Engineer: A loop tyrosine, just after two aspartates, stands out in this site on elongation factor P hydroxylase.

The target sequence is: MKFKIEDLQSIFHKTFREEYQTRLEFGHHEPFYQAAPEKGLENIIFSREDFFASGLHEIAHWCLAGDKRRKLDDYGYWYSPDDRDKEKQALFEKVEVKPQAIEKAFCIACTYPFKPSTDNHSLKDHDPSQFIFNINKQFKAYSRTKFPRRAELFIEALKQFYQK

The starting minibinder, 69 residues long, is: MKSKFTLEDLVELLEMRRFVRESLRQAERKGDPGSPKDIKKYKKMKKKIKKLFKENSIAILKIYLKDFY

The two are predicted to dock like this:
């Protein structure tokens, strides 16, 4: 397999570690963003297991998160999909549209297949078509204007590594 | 009355979760574990914090929506 999490980690660190004092770590049971506990220490993006796609997903969320969000610990997955009703599912999908549009751009940049994270645990009859449409609409909007700055930097870094 | 879950409430909840997570990790540390009473206390706090996140999940999602703009 040509998609190694060590390469993704190295690309992230080369692009962001010094400027944003942030590192990426794999091998965790659940994703988590830990804000530095004090000035001078690093922020940490904890990504799930050894999954390359999880790494891209977490980086996309991080690239979208503004300065205020990056000063907070973030457990972006603390809501339970098992007890989501229709309102919670709609809000979840709204929150995920922009990050997954960015994730799609990362996937394209590294020639990795993009698979939307529709999360179908409790709502067996849920149709993800509108969510997928909204992701693609957002992707096109970003492509016509611009992606968030950190996302632009990471797309370019991925292209340089994967699309020689 | 102001009963609305705010960004400040979310920040406090996240800090409480960080404190409990670190306290539990240290109390369950190999070679120098904390007392069983402390471990039980921190597990109870962890459960309460999980419940608070669940009870406020809609408000939390709405806060995240604002932060992505």
């Amino acid at each position: 397999m040509k998609f190694k999490i060590e390469d993704l980690q190295s690309i992230f660190h080369k692009t962001f570690r010094e400027e944003y004092q942030t590192r990426l770590e794999f091998g965790h049971h659940e994703p988590f963003y830990q804000a530095a506990p004090e000035k001078g220490l690093e922020n940490i993006i904890f990504s799930r297991e050894d999954f390359f796609a999880s790494g891209l997903h977490e980086i996309a969320h991080w690239c979208l998160a503004g300065d205020k969000r990056r000063k907070l610990d973030d457990y972006g997955y603390w809501y339970s999909p098992d007890d989501r009703d229709k309102e919670k599912q709609a809000l979840f999908e709204k929150v995920e549209v922009k990050p997954q549009a960015i994730e799609k751009a990362f996937c394209i940049a590294c020639t990795y297949p993009f698979k939307p994270s529709t999360d179908n645990h409790s709502l067996k009859d849920h149709d993800p078509s509108q969510f997928i449409f909204n992701i693609n609409k957002q992707f096109k909007a970003y492509s016509r204007t611009k992606f968030p700055r950190r996302a632009e930097l990471f797309i370019e870094a991925l292209k340089q590594f994967y699309q020689k | 009355m102001k009963s609305k879950f705010t960004l400040e409430d979310l920040v406090e909840l996240l800090e409480m979760r960080r404190f409990v997570r670190e306290s539990l990790r240290q109390a369950e540390r190999k070679g120098d574990p904390g007392s069983p009473k402390d471990i039980k206390k921190y597990k109870k706090m962890k459960k309460k914090i999980k419940k608070l996140f669940k009870e406020n999940s809609i408000a939390i999602l709405k806060i995240y929506l604002k932060d992505f703009y």

Analyst: That tyrosine is the target's Y75. The structures and binding effects here may be plausible, but all are computed and none is measured.

Engineer: On the binder's second helix, I58 lies against target E87, K88 and L91, and L65 against K94 and V95. What does I58H+L65D do?

Analyst: It makes a poorer predicted binder, with no reliable placement on the target. Both mutations put polar groups against a partly greasy helical surface, a likely cost. The starting design stays.

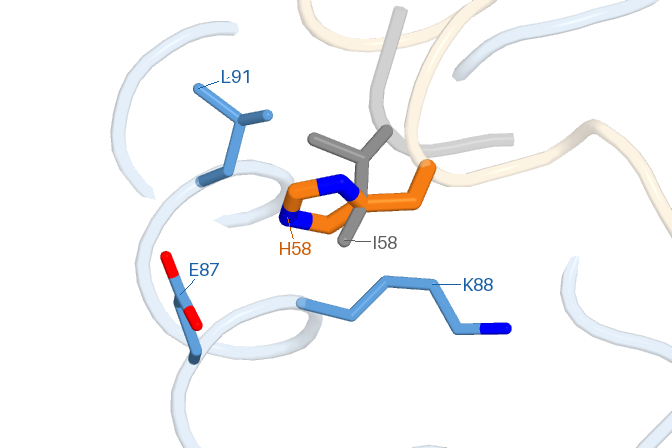
I58H beside target E87, K88 and L91, with the old side chain gray, the new one orange and target residues blue. Here and below, any dashes link polar atoms that lie close in one sampled model; the discussion ignores those that don't recur across predictions.

Engineer: And K54R+S57T+D67E? K54 grazes target D83 and K88, S57 hydrogen-bonds to K88, and D67 has no regular partner.

Analyst: Predicted binding is about the same, so none is kept. R54 and E67 form salt bridges with target D83 and K68, while T57 touches K88 without the hydrogen bond. Exposed charge pairs may add little in water.

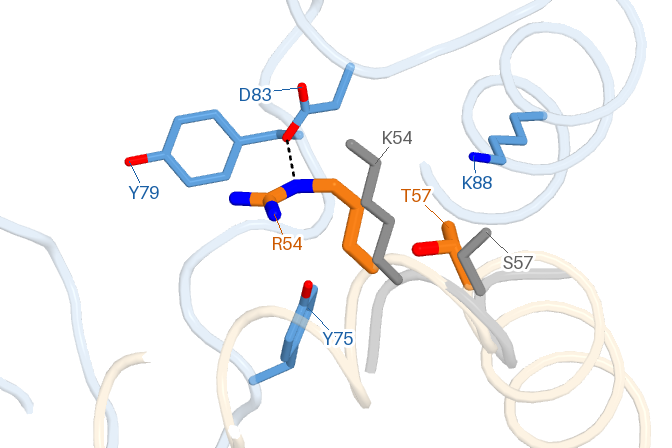
K54R and S57T near target D83 and K88.

Engineer: What about L61R+K62M+D67A? L61 nestles against target Y79, L91 and F92, K62 rests on L91, and D67 is unpaired.

Analyst: This variant is a poorer predicted binder and is dropped. Its position is uncertain. Pushing a charge into the hydrophobic surroundings of binder position 61 is a plausible cause, though not an isolated one.

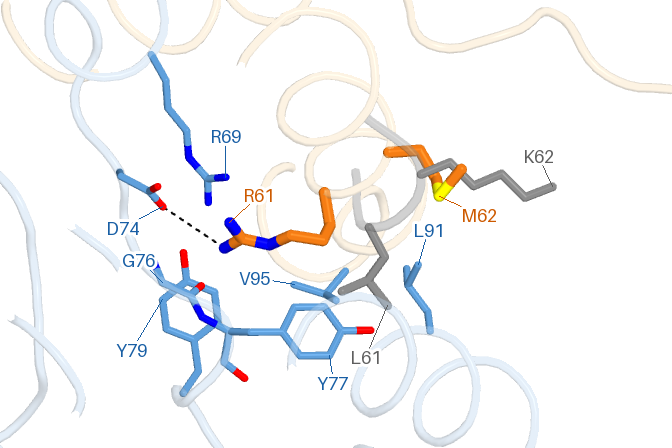
L61R and K62M with target Y77, Y79, L91 and V95.

Engineer: In R21L+F53L+L65I, the old arginine touches target F32 and pairs with D73, the phenylalanine meets W78, and the leucine meets K94 and V95. The result?

Analyst: A comparable predicted binder, so the starting design remains. L21 loses its partners, L53 lies on target Y75, and I65 keeps both contacts, suggesting that isoleucine can stand in there.

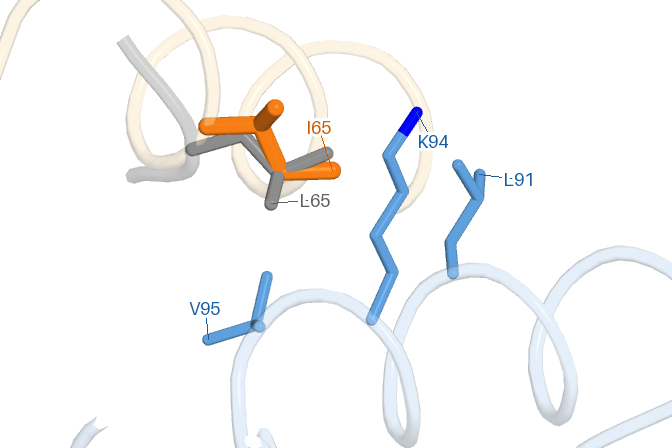
L65I beside target L91, K94 and V95.

Engineer: How does S57V+Y64V fare? S57 bonds to target K88, while Y64 sits among target R69, W78 and V95 and hydrogen-bonds to D74.

Analyst: It is set aside as a poorer predicted binder, with no dependable docking. Valine's side chain makes neither hydrogen bond and lacks tyrosine's reach, which may explain it.

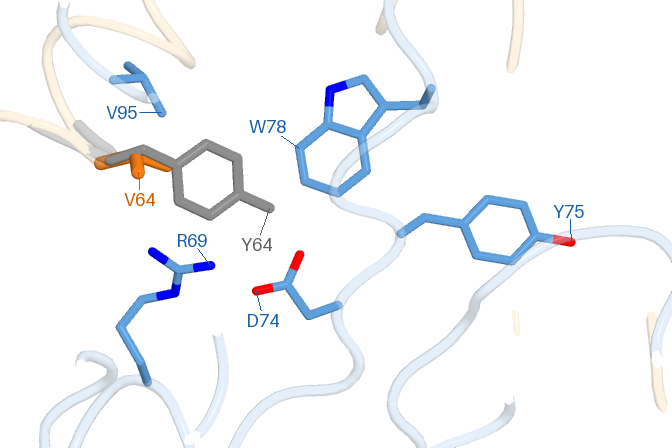
Y64V laid onto the earlier design's pose, with target R69, D74, W78 and V95.

Engineer: Take L10Y+E15A+Y69L. Binder L10 and E15 have no lasting contacts, and Y69, at its tail, only brushes target K98.

Analyst: That is a better predicted binder and becomes the best design so far. Y10 just reaches target D74, and A15 and L69 hold nothing steadily. The binder shifts, bringing L14 onto target Y75, and L61 and Y64 onto target Y77. The new seating may help, but the mutated residues' own contacts don't explain the gain.

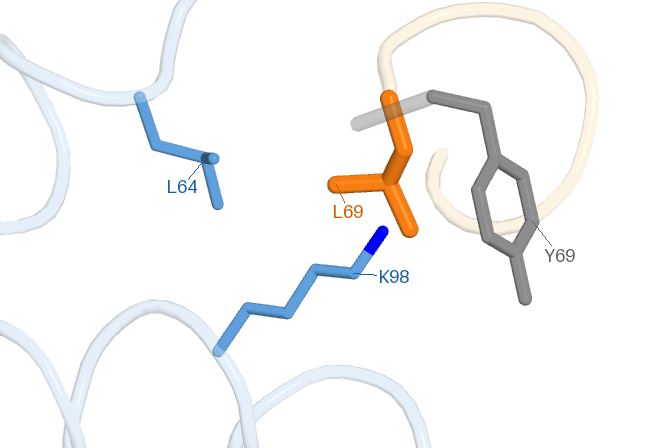
Y69L with target L64 and K98.

Engineer: From there, F53Y+L61V+L65Y? F53 now skims target Y75, L61 meets target Y77, L91, F92 and V95, and L65 meets L91, K94 and V95.

Analyst: The outcome is a poorer predicted binder, which is not kept. The binder moves, with Y53 on target Y79 and Y65 hydrogen-bonding to target D74 and the Y77 backbone. V61 retains only Y77 and L91, and binder S57 and Y64 lose their bonds to K88 and D74. The new contacts seem not to repay those displaced.

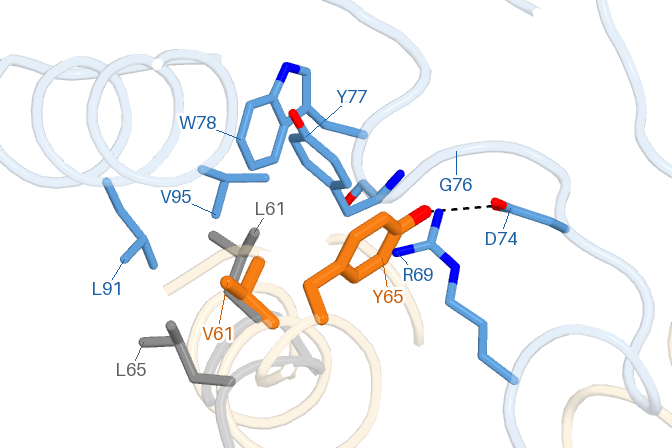
L65Y and L61V near target D74, Y77 and L91, with the old binder laid onto the new pose.

Engineer: Y10L+L65E changes the tyrosine grazing target D74 and the leucine on target L91, K94 and V95. What follows?

Analyst: A poorer predicted binder, so both stay as they were. In a shifted pose, L10 has no stable partner, and E65 forms a salt bridge with target K94 but leaves L91 and V95. The charge pair probably cannot replace hydrophobic packing, though the reversion may also matter.

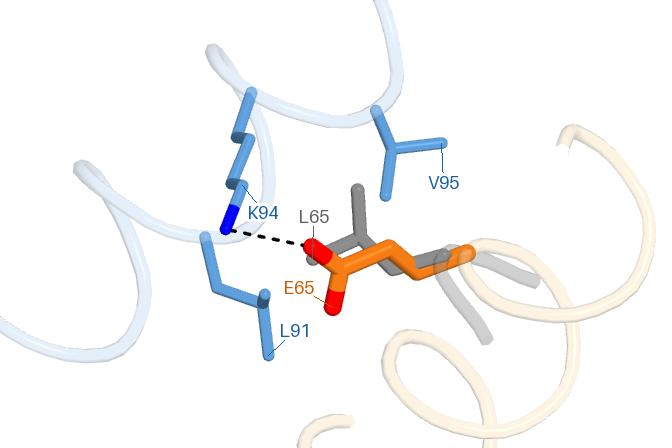
L65E beside target L91, K94 and V95.

Engineer: What of R17Y+R18Y+I58F? R17 rests on target Y75, R18 bonds to the target's A35 backbone and pairs with D73, and I58 touches K88.

Analyst: This is a far poorer predicted binder and is discarded. No trustworthy pose emerges. Three new rings may crowd the interface, but no single one can be blamed.

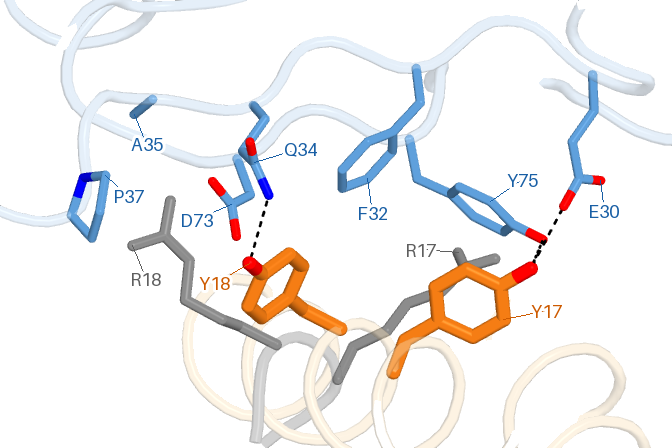
R18Y and R17Y near target F32, A35, D73 and Y75.

Engineer: And R17L+F53R+S57E? R17 leans on target Y75, F53 skims it, and S57 bonds to target K88.

Analyst: Predicted binding hardly changes, and the best design so far stands. L17 still covers target Y75, while R53 and E57 make only glancing contacts. The charge at binder position 17 looks dispensable.

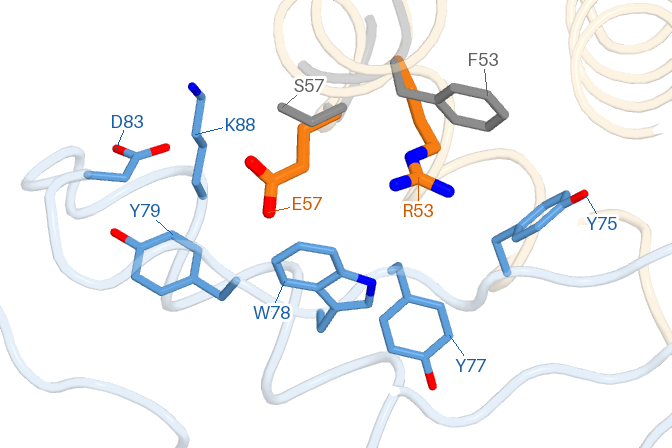
S57E and F53R with target Y75, W78, Y79 and K88.

Engineer: R17Y+R18G replaces the arginine on target Y75 and the one holding target A35 and D73. How does it compare?

Analyst: It is a better predicted binder, and both mutations carry forward. Y17 lies against target F32 and Y75 and hydrogen-bonds to E30, while G18 hardly touches anything. Binder Y10 gains a bond to the target's G76 backbone. Tyrosine seems suited to two rings beside an acid, and glycine may give it room. So the earlier loss with R17Y probably involves R18Y, I58F or the combination.

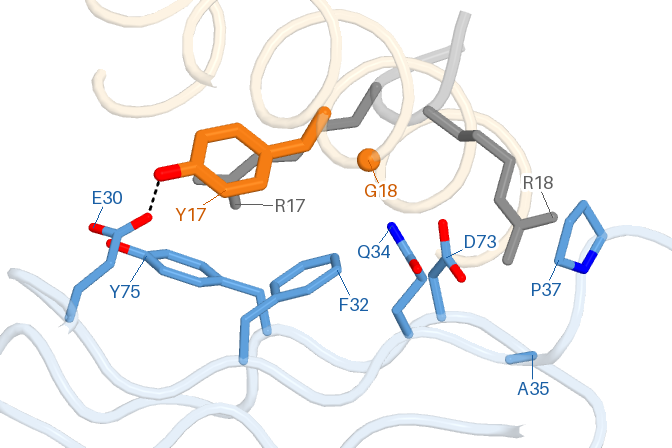
R18G and R17Y near target E30, F32, D73 and Y75.

Engineer: Consider L14N+R29K+F68L. L14 sits on target D74 and Y75, R29 has no regular partner, and F68 lies on target R69 and L72.

Analyst: Together they give a better predicted binder, now the best design so far. N14 fits against target D73 and D74 and hydrogen-bonds to the Y75 backbone. K29 and L68 make no lasting contact, while binder L69 settles on target R69. A small amide plausibly suits this acidic loop better than leucine, though its share isn't isolated.

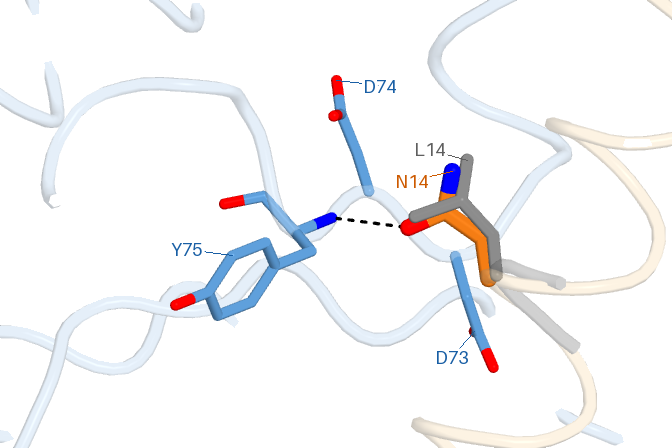
L14N beside target D73, D74 and Y75.

Engineer: What happens with N14H+Y17I+K46R? N14 holds that loop, Y17 engages target E30, F32 and Y75, and K46 brushes E30.

Analyst: The variant is a far poorer predicted binder and goes no further. H14 bonds to the backbone of target D73 instead of Y75, I17 keeps only Y75, and R46 is unengaged. Binder Y10 and E22 also lose their bonds to target G76 and Q34. Disruption along the first helix is the likely cost.

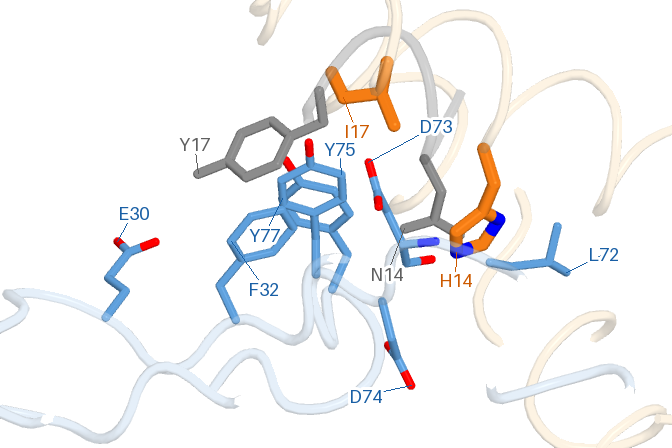
N14H and Y17I with target E30, F32, D73 and Y75.

Engineer: And N14L+A15E+Y17F? N14 bonds to the target's Y75 backbone, A15 grazes D73, and Y17 bonds to E30.

Analyst: A far poorer predicted binder results, and it isn't kept. L14 touches target L72 and Y75, E15 skims L72, and F17 leaves E30 and F32, lying on Y75 and W78. Both hydrogen bonds are gone, suggesting that the amide, the hydroxyl or both help position this helix.

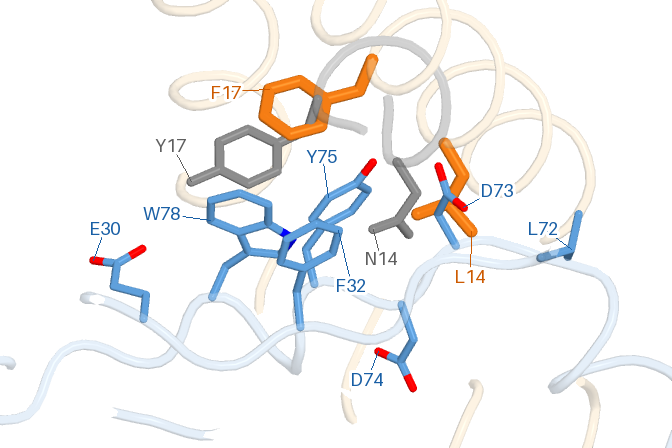
N14L and Y17F near target E30, L72, Y75 and W78.

Engineer: How about G18S+F53Y+I60L? G18 is just within reach of target F32 and D73, F53 rests on Y75, and I60 on Y77.

Analyst: It is rejected as a far poorer predicted binder. S18 hydrogen-bonds to target D73 and Y75, Y53 moves to W78, and L60 stays on Y77. Binder N14 loses its packing and switches its backbone partner from target Y75 to D73. The added bonds may come at the expense of a better arrangement.

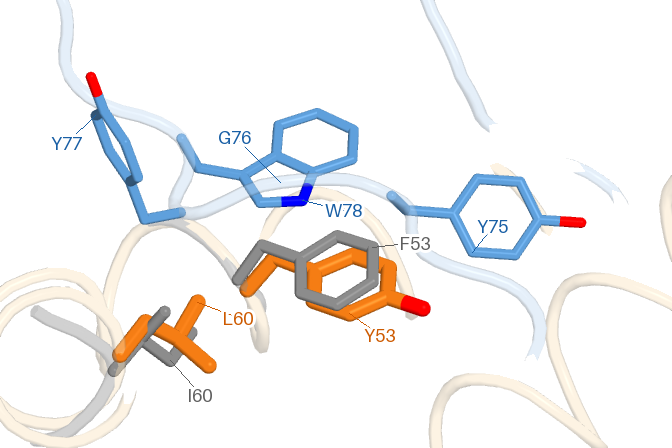
I60L and F53Y with target Y75, Y77 and W78.

Engineer: Take K50L+K62A+Y64W. K50 pairs with target E30 and touches Y75, and K62 rests on target L91. Y64 fits among target R69, D74, G76, Y77 and V95, bonding to D74.

Analyst: That makes a far poorer predicted binder, so all three originals stay. L50 keeps only target Y75, A62 loses contact, and W64 fills a similar space without the D74 bond. Losing polar links to two target acids probably contributes.

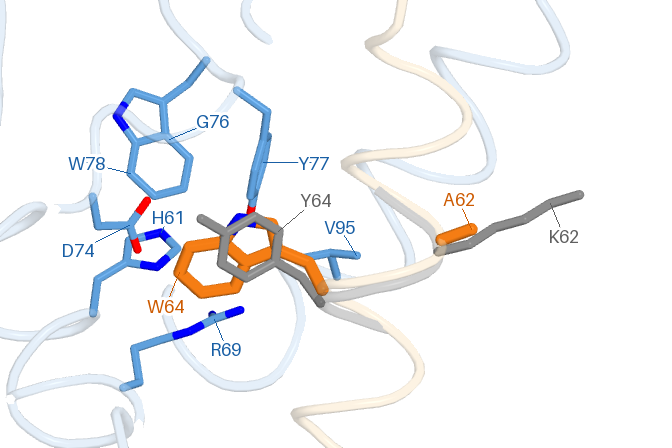
Y64W and K62A near target R69, D74, Y77 and V95.

Engineer: What does D38K+K50Q do? D38 has no stable contact, and K50 has its salt bridge to target E30 and its contact with Y75.

Analyst: It gives an essentially equal predicted binder and isn't adopted. K38 stays unengaged, Q50 hydrogen-bonds to target E30, and binder K46 takes up the salt bridge. Position 50 may not need a charge while that acid has other partners.

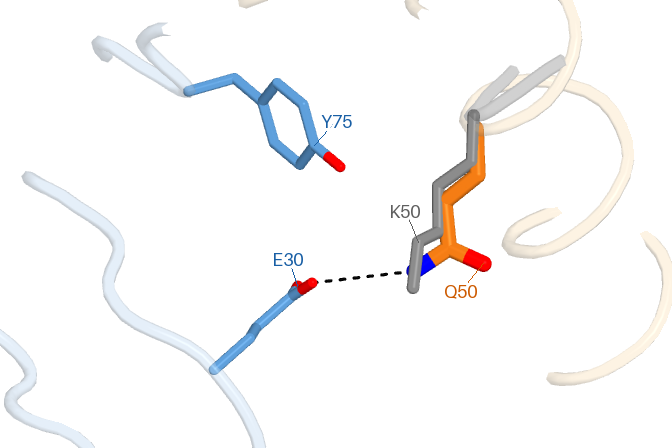
K50Q beside target E30 and Y75.

Engineer: And G18E+R21Q+L65S? G18 skims target F32 and D73, R21 lies on target F32 and F46, and L65 on K94 and V95.

Analyst: This one is a far poorer predicted binder and is dropped. It cannot be placed with confidence. An acid near target D73 and lost packing at the other two positions are all plausible causes.

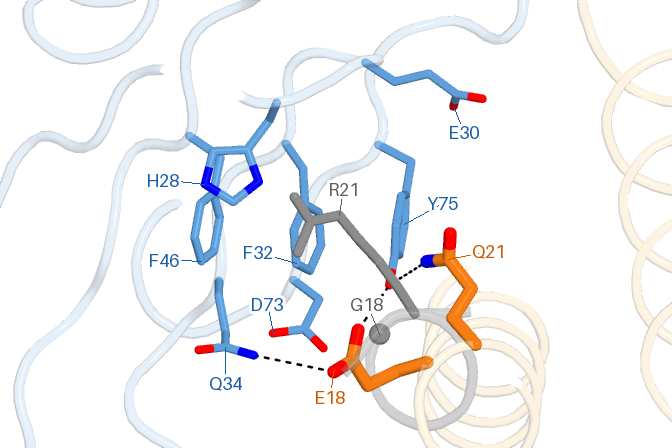
G18E and R21Q with target F32, F46 and D73.

Engineer: Which design comes out best overall?

Analyst: The one carrying L10Y+L14N+E15A+R17Y+R18G+R29K+F68L+Y69L. It is a far better predicted binder than the start, with a confidently modelled interface.

Its sequence is: MKSKFTLEDYVELNAMYGFVRESLRQAEKKGDPGSPKDIKKYKKMKKKIKKLFKENSIAILKIYLKDLL

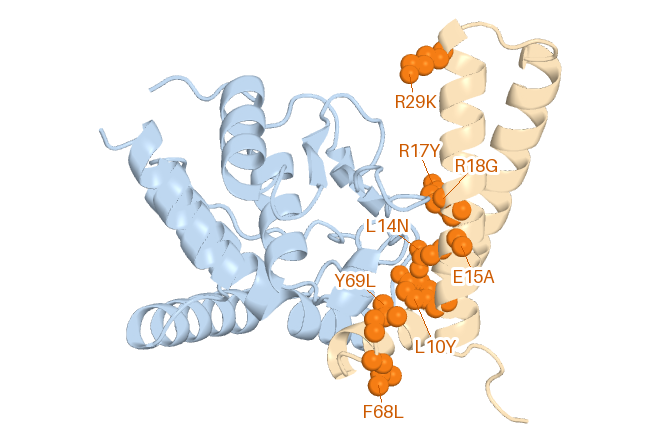
The whole final complex, with the target pale blue, the binder pale orange and side chains that differ from the start as orange spheres.

Engineer: So what does this target want from a binder?

Analyst: The predictions favor two helices gripping the target's loop from L72 to Y77. On the first, they favor tyrosine at 10 and asparagine at 14, bonding to that loop's backbone, and tyrosine at 17, with its ring on target F32 and Y75 and its hydroxyl toward E30. Glycine follows at 18, and the long R21 lies across target F32 and F46.

On the second helix, they favor a polar partner for target E30 at 50, phenylalanine at 53 against Y75, and tyrosine at 64, which both packs and bonds to D74. Aliphatic side chains at binder positions 58, 61 and 65 cover the target's helix from K88 to V95.

Variants that put charged or polar residues at those three positions, replace Y64, or remove the established hydrogen bonds of N14 and Y17 are all poorer predicted binders, and extra salt bridges at the edge bring no clear gain. Because the mutations come in groups, each single-position preference remains an inference.